# Edits to a minibinder against a Spirochaetales phage tail assembly protein

A valine flanked by glycine and asparagine places a branched hydrophobic side chain in a loop of the target, a phage tail assembly protein from Spirochaetales. This loop and nearby helical residues form the site for a 93-residue minibinder.

Target sequence: MKTFYLKHPVSLGERTITELTLQDPHVRHLMRTDAYGVNTIAADVALCSALSGESEALLANLHIEDWALIRVELQKIYAVFFGVKAEMENNADEQNPTKAAD

Starting binder: SEFAAKRRFIREQYAVAKILVNGHRRYKTRQVKREFEESGDRSEAGRREFERDLRTVERMYEQNKRNAKAEFEAAMAAVDAEEAEYLRRTGRS

Predicted structure:
């Protein structure tokens, strides 16, 4: 479970949220992405909707600064589902060796 | 430079996309195999359905690869265009 405190609160109709909580992922959440290609905006919004309980319409109003942070978490979740967490971590270290040393 | 950093980020995101595309293929293949094994259906119709499902996974994999490559190429082209416009505005080419 991970909570994002939004820099830019987002609204749809009368609903406004100032934070977004992603539940611990289960297979049923990934199944929401079955209609889309992997690593697409459509798949990411569907997964985020499944994990947060927020509608896709509300999530489409997220500011890109907040979305960028959420997307990084979604990529980590995909990596666990697909069994490629180690590959993702090795790739990050190779691309940013100074950060890896920290 | 700013443009070098943008290109580095785009290459990193493409590397992530390729990892996820390959992982998704493995995940879906395992899912299809698990469903076939749990069904217990070893009839010819059951085997044909299993083979069809595996072909669908391969088709998705090829499309996901094409999409990831296309997104990478479009992003790099956008940076090239941005850099060319910057150089034109500053008298450099």
């Amino acid at each position: 479970m991970k909570t994002f405190y939004l820099k830019h609160p987002v609204s749809l109709g009368e609903r406004t949220i100032t934070e977004l909580t992603l539940q611990d992922p289960h297979v049923r959440h990934l199944m929401r992405t079955d209609a889309y290609g992997v690593n697409t905006i459509a798949a990411d919004v569907a997964l985020c909707s499944a994990l947060s309980g927020e509608s896709e319409a509300l999530l489409a109003n997220l500011h890109i600064e907040d979305w960028a942070l959420i997307r990084v978490e979604l990529q980590k979740i995909y990596a666990v589902f697909f069994g490629v967490k180690a590959e993702m971590e090795n790739n990050a270290d190779e691309q940013n060796p100074t950060k890896a040393a920290d | 430079s700013e443009f070098a950093a943008k290109r580095r980020f785009i290459r990193e995101q493409y590397a992530v996309a390729k990892i996820l595309v390959n992982g998704h293929r493995r995940y879906k293949t395992r899912q299809v195999k698990r469903e076939f094994e749990e069904s217990g259906d070893r009839s010819e119709a059951g085997r044909r359905e299993f083979e069809r499902d595996l072909r669908t996974v391969e088709r998705m994999y090829e499309q996901n690869k094409r999409n990831a490559k296309a997104e990478f190429e479009a992003a790099m082209a956008a940076v090239d265009a941005e850099e060319a416009e910057y150089l034109r505005r500053t008298g450099r080419s």

The binder's first helix lies against that valine, target Val38, and against target Tyr78, Phe82 and Met88, while its second helix also reaches the loop. All structures and binding effects are predictions from modelled interfaces, not measurements. Each variant is compared with its parent, the best design so far, and residues belong to the binder unless assigned to the target.

## p.Ile19Phe

Relative to the parent, p.Ile19Phe greatly weakens the predicted association. Ile19, in the first helix, rests against target Val84, Glu87, Met88 and Asn91, whereas the variant cannot be placed reliably. This parent may struggle to accommodate the larger ring, and isoleucine stays.

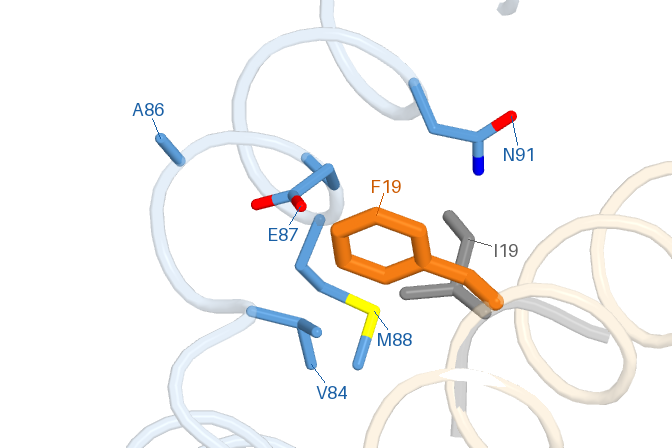
p.Ile19Phe overlaid on the parent's pose, with the old side chain gray, the new one orange, and target Val84, Glu87, Met88 and Asn91 blue. Only one of the repeated predictions is pictured each time, with dashes for its possible hydrogen bonds; some don't hold up in repeat predictions, and the text doesn't count them.

## p.Tyr27Phe

With p.Tyr27Phe, the binder is predicted to bind about as well as before. Either ring at this first-helix position meets target Leu30 and Phe82, suggesting that the hydroxyl adds little. The parent is retained.

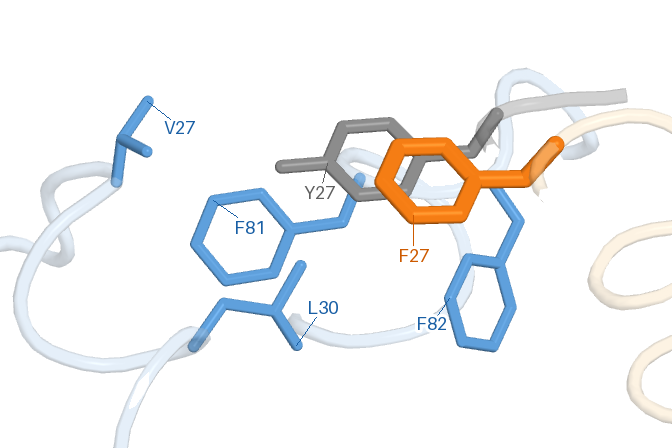
p.Tyr27Phe beside target Val27, Leu30, Phe81 and Phe82.

## p.Ala15Leu, p.Ala17Glu and p.Asn64Pro

Given p.Ala15Leu, p.Ala17Glu and p.Asn64Pro, the binder is expected to bind far less strongly. In the parent, Ala15 and Ala17 graze target Asn91 and Asn39 respectively, and Asn64 meets target Val38. The variant has no dependable pose and is dropped. Proline may disrupt the second helix, although its effect is not isolated.

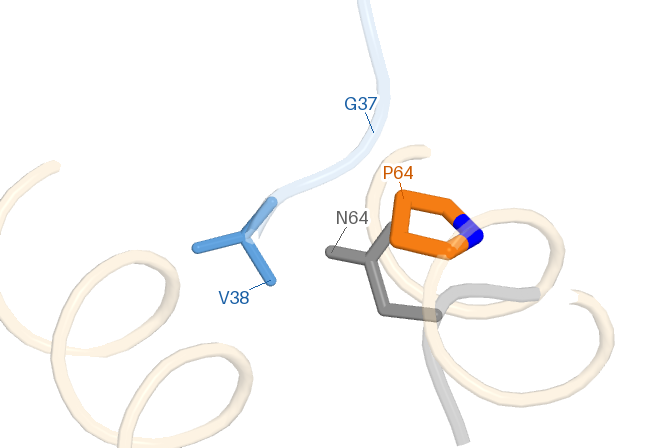
p.Asn64Pro overlaid on the parent's pose, near target Gly37 and Val38.

## p.Glu12Gln

The edit p.Glu12Gln leaves the modelled association essentially unaltered. Both side chains lie against target Gln95 from the first helix, so the negative charge appears unimportant. Glu12 stays.

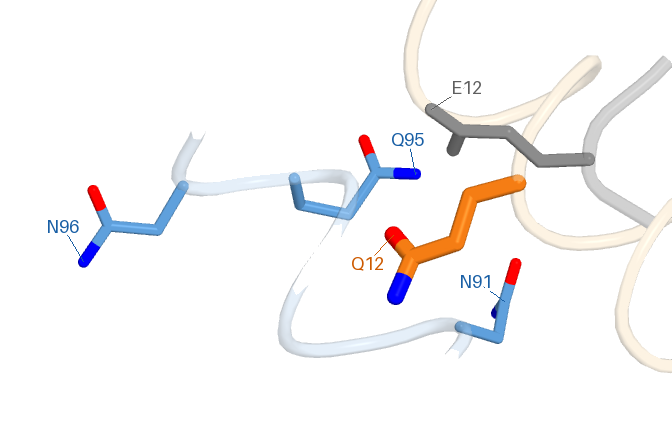
p.Glu12Gln with target Asn91, Gln95 and Asn96.

## p.Ala15Ser and p.His24Gln

As for p.Ala15Ser with p.His24Gln, the binder ends up with better predicted binding. Ser15 only brushes target Asn91 and Gln95. Further along the first helix, Gln24 preserves histidine's packing against target Val38 and Phe82, adds target Gly37, and hydrogen bonds to the target backbone at Tyr36 and Val38. Its flexible amide plausibly suits a loop with available peptide groups, though neither edit is tested alone.

Elsewhere, Ala17 settles against target Asn39, Lys28 bonds to the backbone of target Asp34, and Leu20 gains packing against target Val38 as Asn64 loses it. Both edits are carried forward.

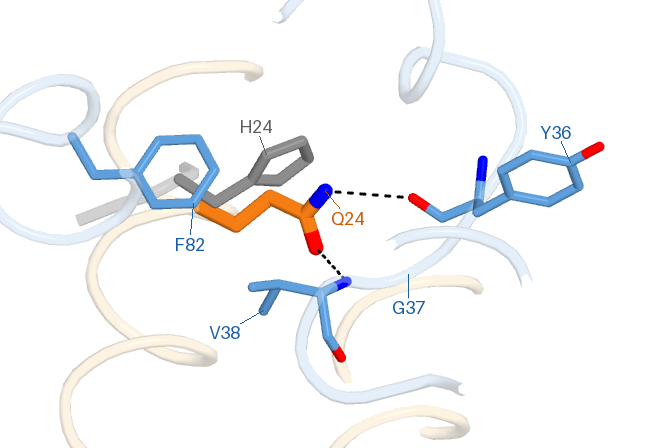
p.His24Gln with target Tyr36, Gly37, Val38 and Phe82.

## p.Val16Ile and p.Ile19Phe

If edited by p.Val16Ile and p.Ile19Phe, the binder is predicted to bind much less strongly. Val16 contacts target Gln75 and shares target Met88 with Ile19, a helical turn away. Enlarging both may crowd this patch in the present parent, but no reliable complex emerges to show it. Neither edit is kept.

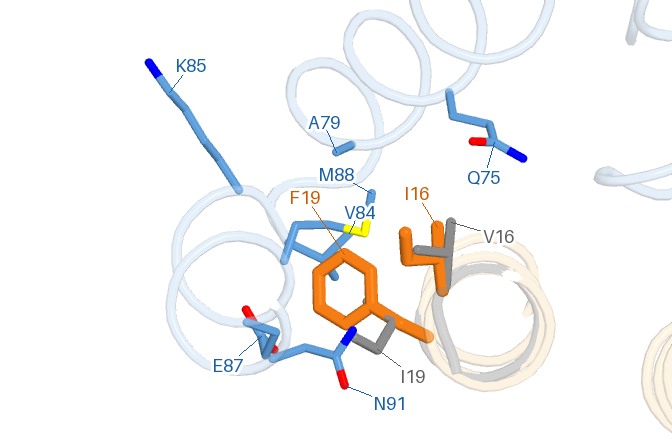
p.Val16Ile and p.Ile19Phe overlaid on the parent's pose, near target Gln75, Val84, Glu87 and Met88.

## p.Val16Ser, p.Gln24Met and p.Arg26Phe

Together, p.Val16Ser, p.Gln24Met and p.Arg26Phe sharply weaken the computed association. They remove a hydrophobic neighbour of target Met88, the amide that bonds to the target loop, and an arginine that pairs with target Glu87 and bonds to the backbone of target Phe82 and Gly83. Any of these losses might explain why the variant cannot be positioned with confidence. The parent stands.

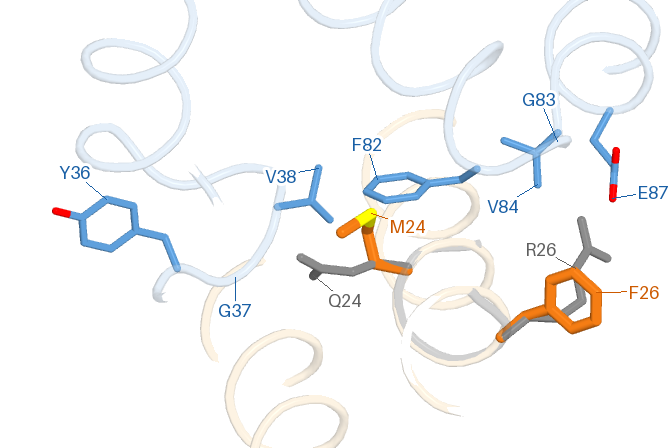
p.Gln24Met and p.Arg26Phe overlaid on the parent's pose, near target Tyr36, Val38, Phe82 and Glu87.

## p.Ile19Phe

With p.Ile19Phe alone, the binder carrying Ser15 and Gln24 ends up with far worse predicted binding. Isoleucine's packing around target Val84 and Met88 again gives way to an uncertain pose, so the adopted edits apparently do not help the ring fit. Ile19 remains.

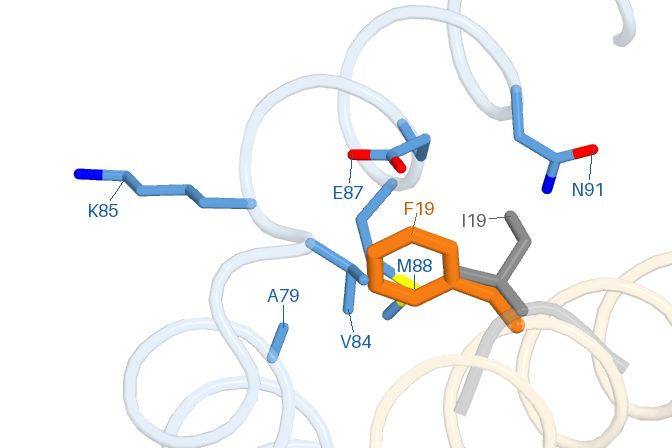
p.Ile19Phe overlaid on the parent's pose, beside target Val84, Glu87, Met88 and Asn91.

## p.Asn64Ser

After p.Asn64Ser, the binder is expected to bind more strongly. Asn64 presses on target Gly37 from the second helix, whereas serine only skims target Gly37 and Val38, and Val21 gains contact with target Val38. A smaller side chain may let the loop seat more comfortably against the binder. Ser64 is carried forward.

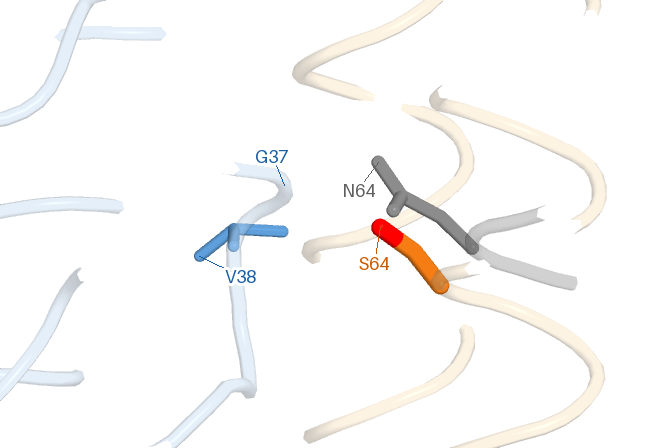
p.Asn64Ser beside target Gly37 and Val38.

## p.Gln13Tyr, p.Ile19Tyr and p.Val21Thr

Relative to the parent, p.Gln13Tyr, p.Ile19Tyr and p.Val21Thr greatly weaken the predicted association. Gln13 hydrogen bonds to target Gln75, Ile19 covers the patch around target Met88, and Val21 meets target Val38. The variant lacks a trustworthy pose, perhaps through added bulk or polarity along the first helix, and is discarded.

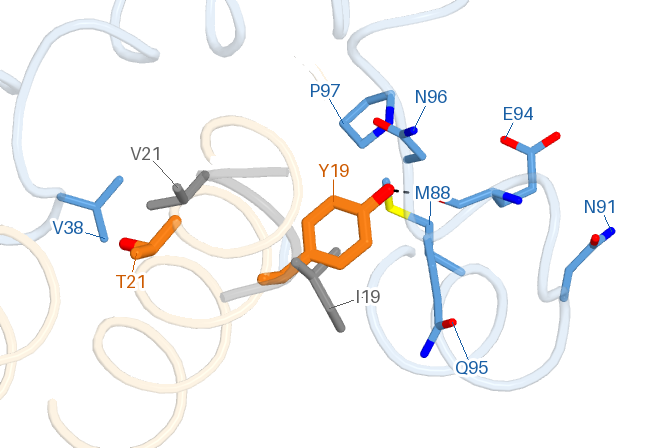
p.Ile19Tyr and p.Val21Thr with target Val38, Met88, Asn91 and Gln95.

## p.Ala17Leu, p.Arg26Lys and p.Asn67Leu

As for p.Ala17Leu, p.Arg26Lys and p.Asn67Leu, modelled binding ends up far worse. Leu17 keeps alanine's contact with target Asn39, but Lys26, despite its charge, does not sustain arginine's salt bridge to target Glu87. In the second helix, Leu67 forfeits asparagine's hydrogen bond to the backbone of target Asn39. These polar losses may outweigh new packing between Leu20 and target Met88. The parent is retained.

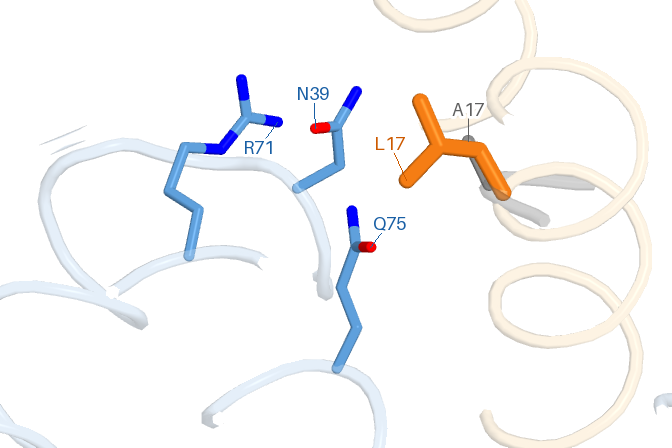
p.Ala17Leu with target Asn39, Arg71 and Gln75.

## p.Gln24Met and p.Met60Arg

Given p.Gln24Met and p.Met60Arg, the binder is predicted to bind much less strongly. Methionine cannot reproduce the hydrogen bonds of Gln24, and arginine introduces charge where Met60, in the second helix, lies against target Tyr36 and Gly37. Either could unsettle the loop contact. No convincing complex results, and both edits are dropped.

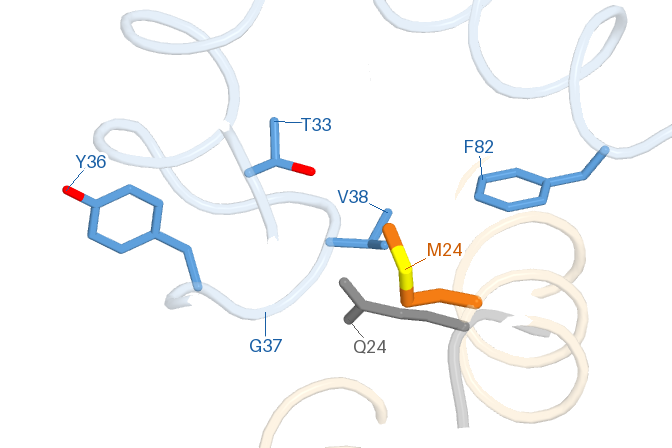
p.Gln24Met with target Tyr36, Gly37, Val38 and Phe82.

## p.Ala17Phe and p.Tyr27Phe

Combining p.Ala17Phe and p.Tyr27Phe weakens the computed association. Phe27 retains tyrosine's contacts with target Phe81 and Phe82. Phe17 still meets target Asn39 and also reaches target Arg71, but Val21 loses target Val38, and the binder's Glu71 loses its hydrogen bond to target Asn39. Bulk at position 17 is the likelier cause, since p.Tyr27Phe alone is neutral in the starting design. The parent stands.

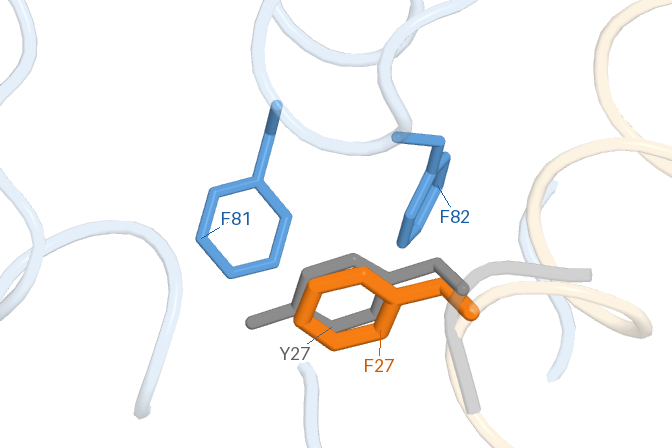
p.Tyr27Phe against target Phe81 and Phe82.

## p.Val16Ile, p.Val21Pro and p.Tyr27Phe

With p.Val16Ile, p.Val21Pro and p.Tyr27Phe, predicted binding ends up better. Ile16 keeps target Met88 but leaves target Gln75, Pro21 keeps target Val38, and Phe27 keeps target Phe81 and Phe82. Phe9 now reaches target Val72, Arg26 bonds to the backbone of target Phe82, and Ala17 trades packing against target Asn39 for a hydrogen bond through its own backbone. Gln13 and Ser15 lose their bonds to target Gln75 and Asn91.

Proline can bend a helix, which might explain this redistribution, but no single edit can be credited. All three are carried forward.

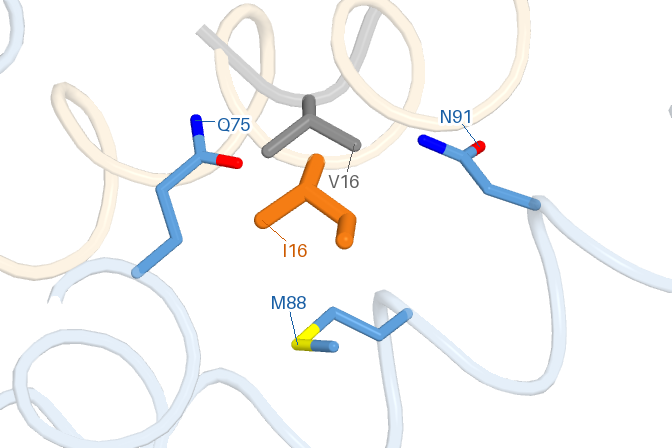
p.Val16Ile with target Gln75, Met88 and Asn91.

## p.Ala17Ser and p.Met60Tyr

If edited by p.Ala17Ser and p.Met60Tyr, the binder is expected to bind far less strongly. Both positions face the target loop, Ala17 at target Asn39 and Met60 at target Tyr36 and Gly37. A rigid ring may fit less readily than flexible methionine, but the variant's pose is too uncertain to tell. Neither edit is kept.

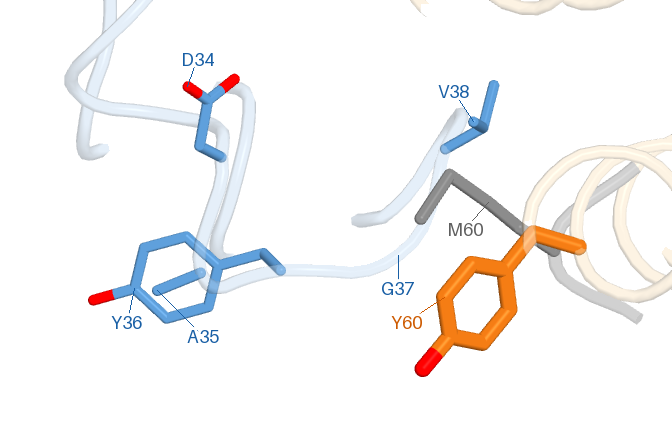
p.Met60Tyr beside target Asp34 through Val38.

## p.Ile19Phe

In the parent containing Pro21, p.Ile19Phe leaves the predicted association about the same. Ile19 here touches target Glu87 and Met88, and phenylalanine adds target Val84 and Asn91. Phe9, Ile16 and Leu20 also gain target Ala68, Lys76 and Gln75 respectively, without evident benefit. The rearranged interface may have room for a ring that earlier parents tolerate poorly. Ile19 stays.

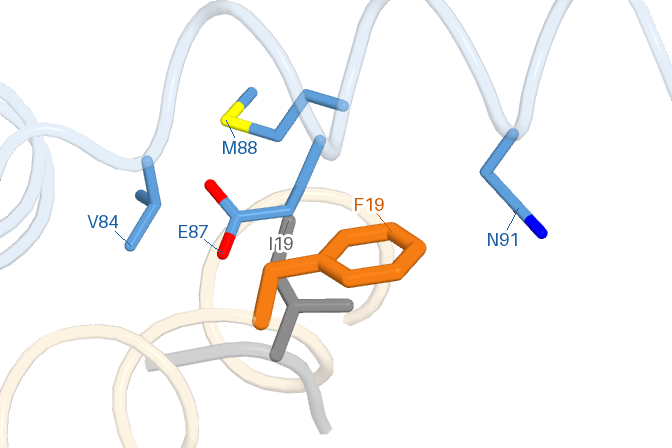
p.Ile19Phe with target Val84, Glu87, Met88 and Asn91.

## p.Ala17Ser and p.Ile19Phe

As for p.Ala17Ser with p.Ile19Phe, the binder is predicted to bind about as well as before. Ser17 preserves the backbone bond to target Asn39, and Phe19 again extends to target Val84 and Asn91. Serine's tolerance here points to p.Met60Tyr as the likelier liability in their earlier pairing. The parent is retained.

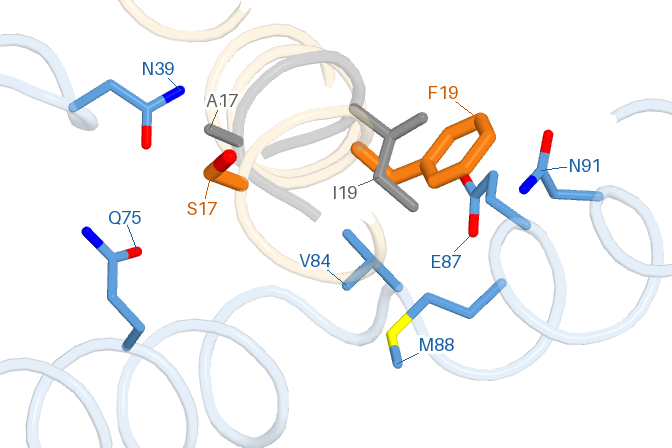
p.Ala17Ser and p.Ile19Phe with target Asn39, Gln75, Val84 and Met88.

## What the target favors

The best design overall carries p.Ala15Ser, p.Val16Ile, p.Val21Pro, p.His24Gln, p.Tyr27Phe and p.Asn64Ser. Its interface is confidently modelled, and its predicted binding is far better than that of the starting design.

Final binder: SEFAAKRRFIREQYSIAKILPNGQRRFKTRQVKREFEESGDRSEAGRREFERDLRTVERMYEQSKRNAKAEFEAAMAAVDAEEAEYLRRTGRS

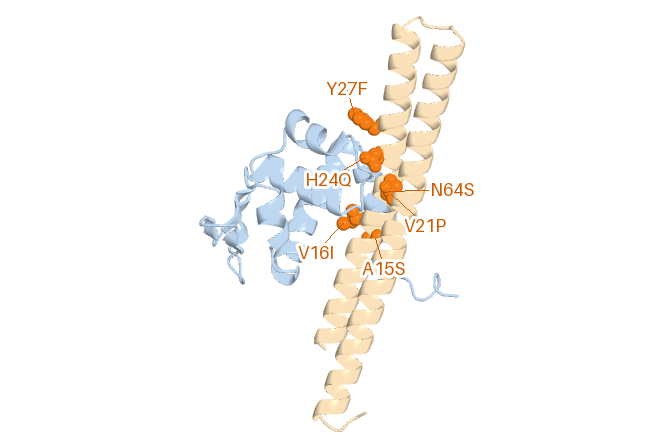
The final complex, with the target pale blue, the binder pale orange, and side chains that differ from the start as orange spheres.

At the target loop, the predictions favor nonpolar packing combined with hydrogen bonds to the backbone. Leu20 and Pro21 meet target Val38, Met60 lies against target Tyr36 and Gly37, and the amides of Gln24 and Asn67 bond to the loop's main chain. Small residues suit positions 17 and 64, and in the final complex Ser64 also bonds to the backbone of target Val38.

Along the target's helical surface, the favored design places hydrophobic Phe9 against target Val72, Ile16 and Ile19 against target Met88, and an aromatic residue 27 against target Phe81 and Phe82. Arg26 and Lys28 bond to the target backbone, and the binder's Glu71 pairs with target Arg71.

The predictions discourage bulk at position 17, proline at 64, and replacement of Gln24, Arg26, Met60 or Asn67, although this evidence comes from combined edits. Isoleucine is the safer choice at position 19, where phenylalanine is either very costly or merely neutral, depending on the parent.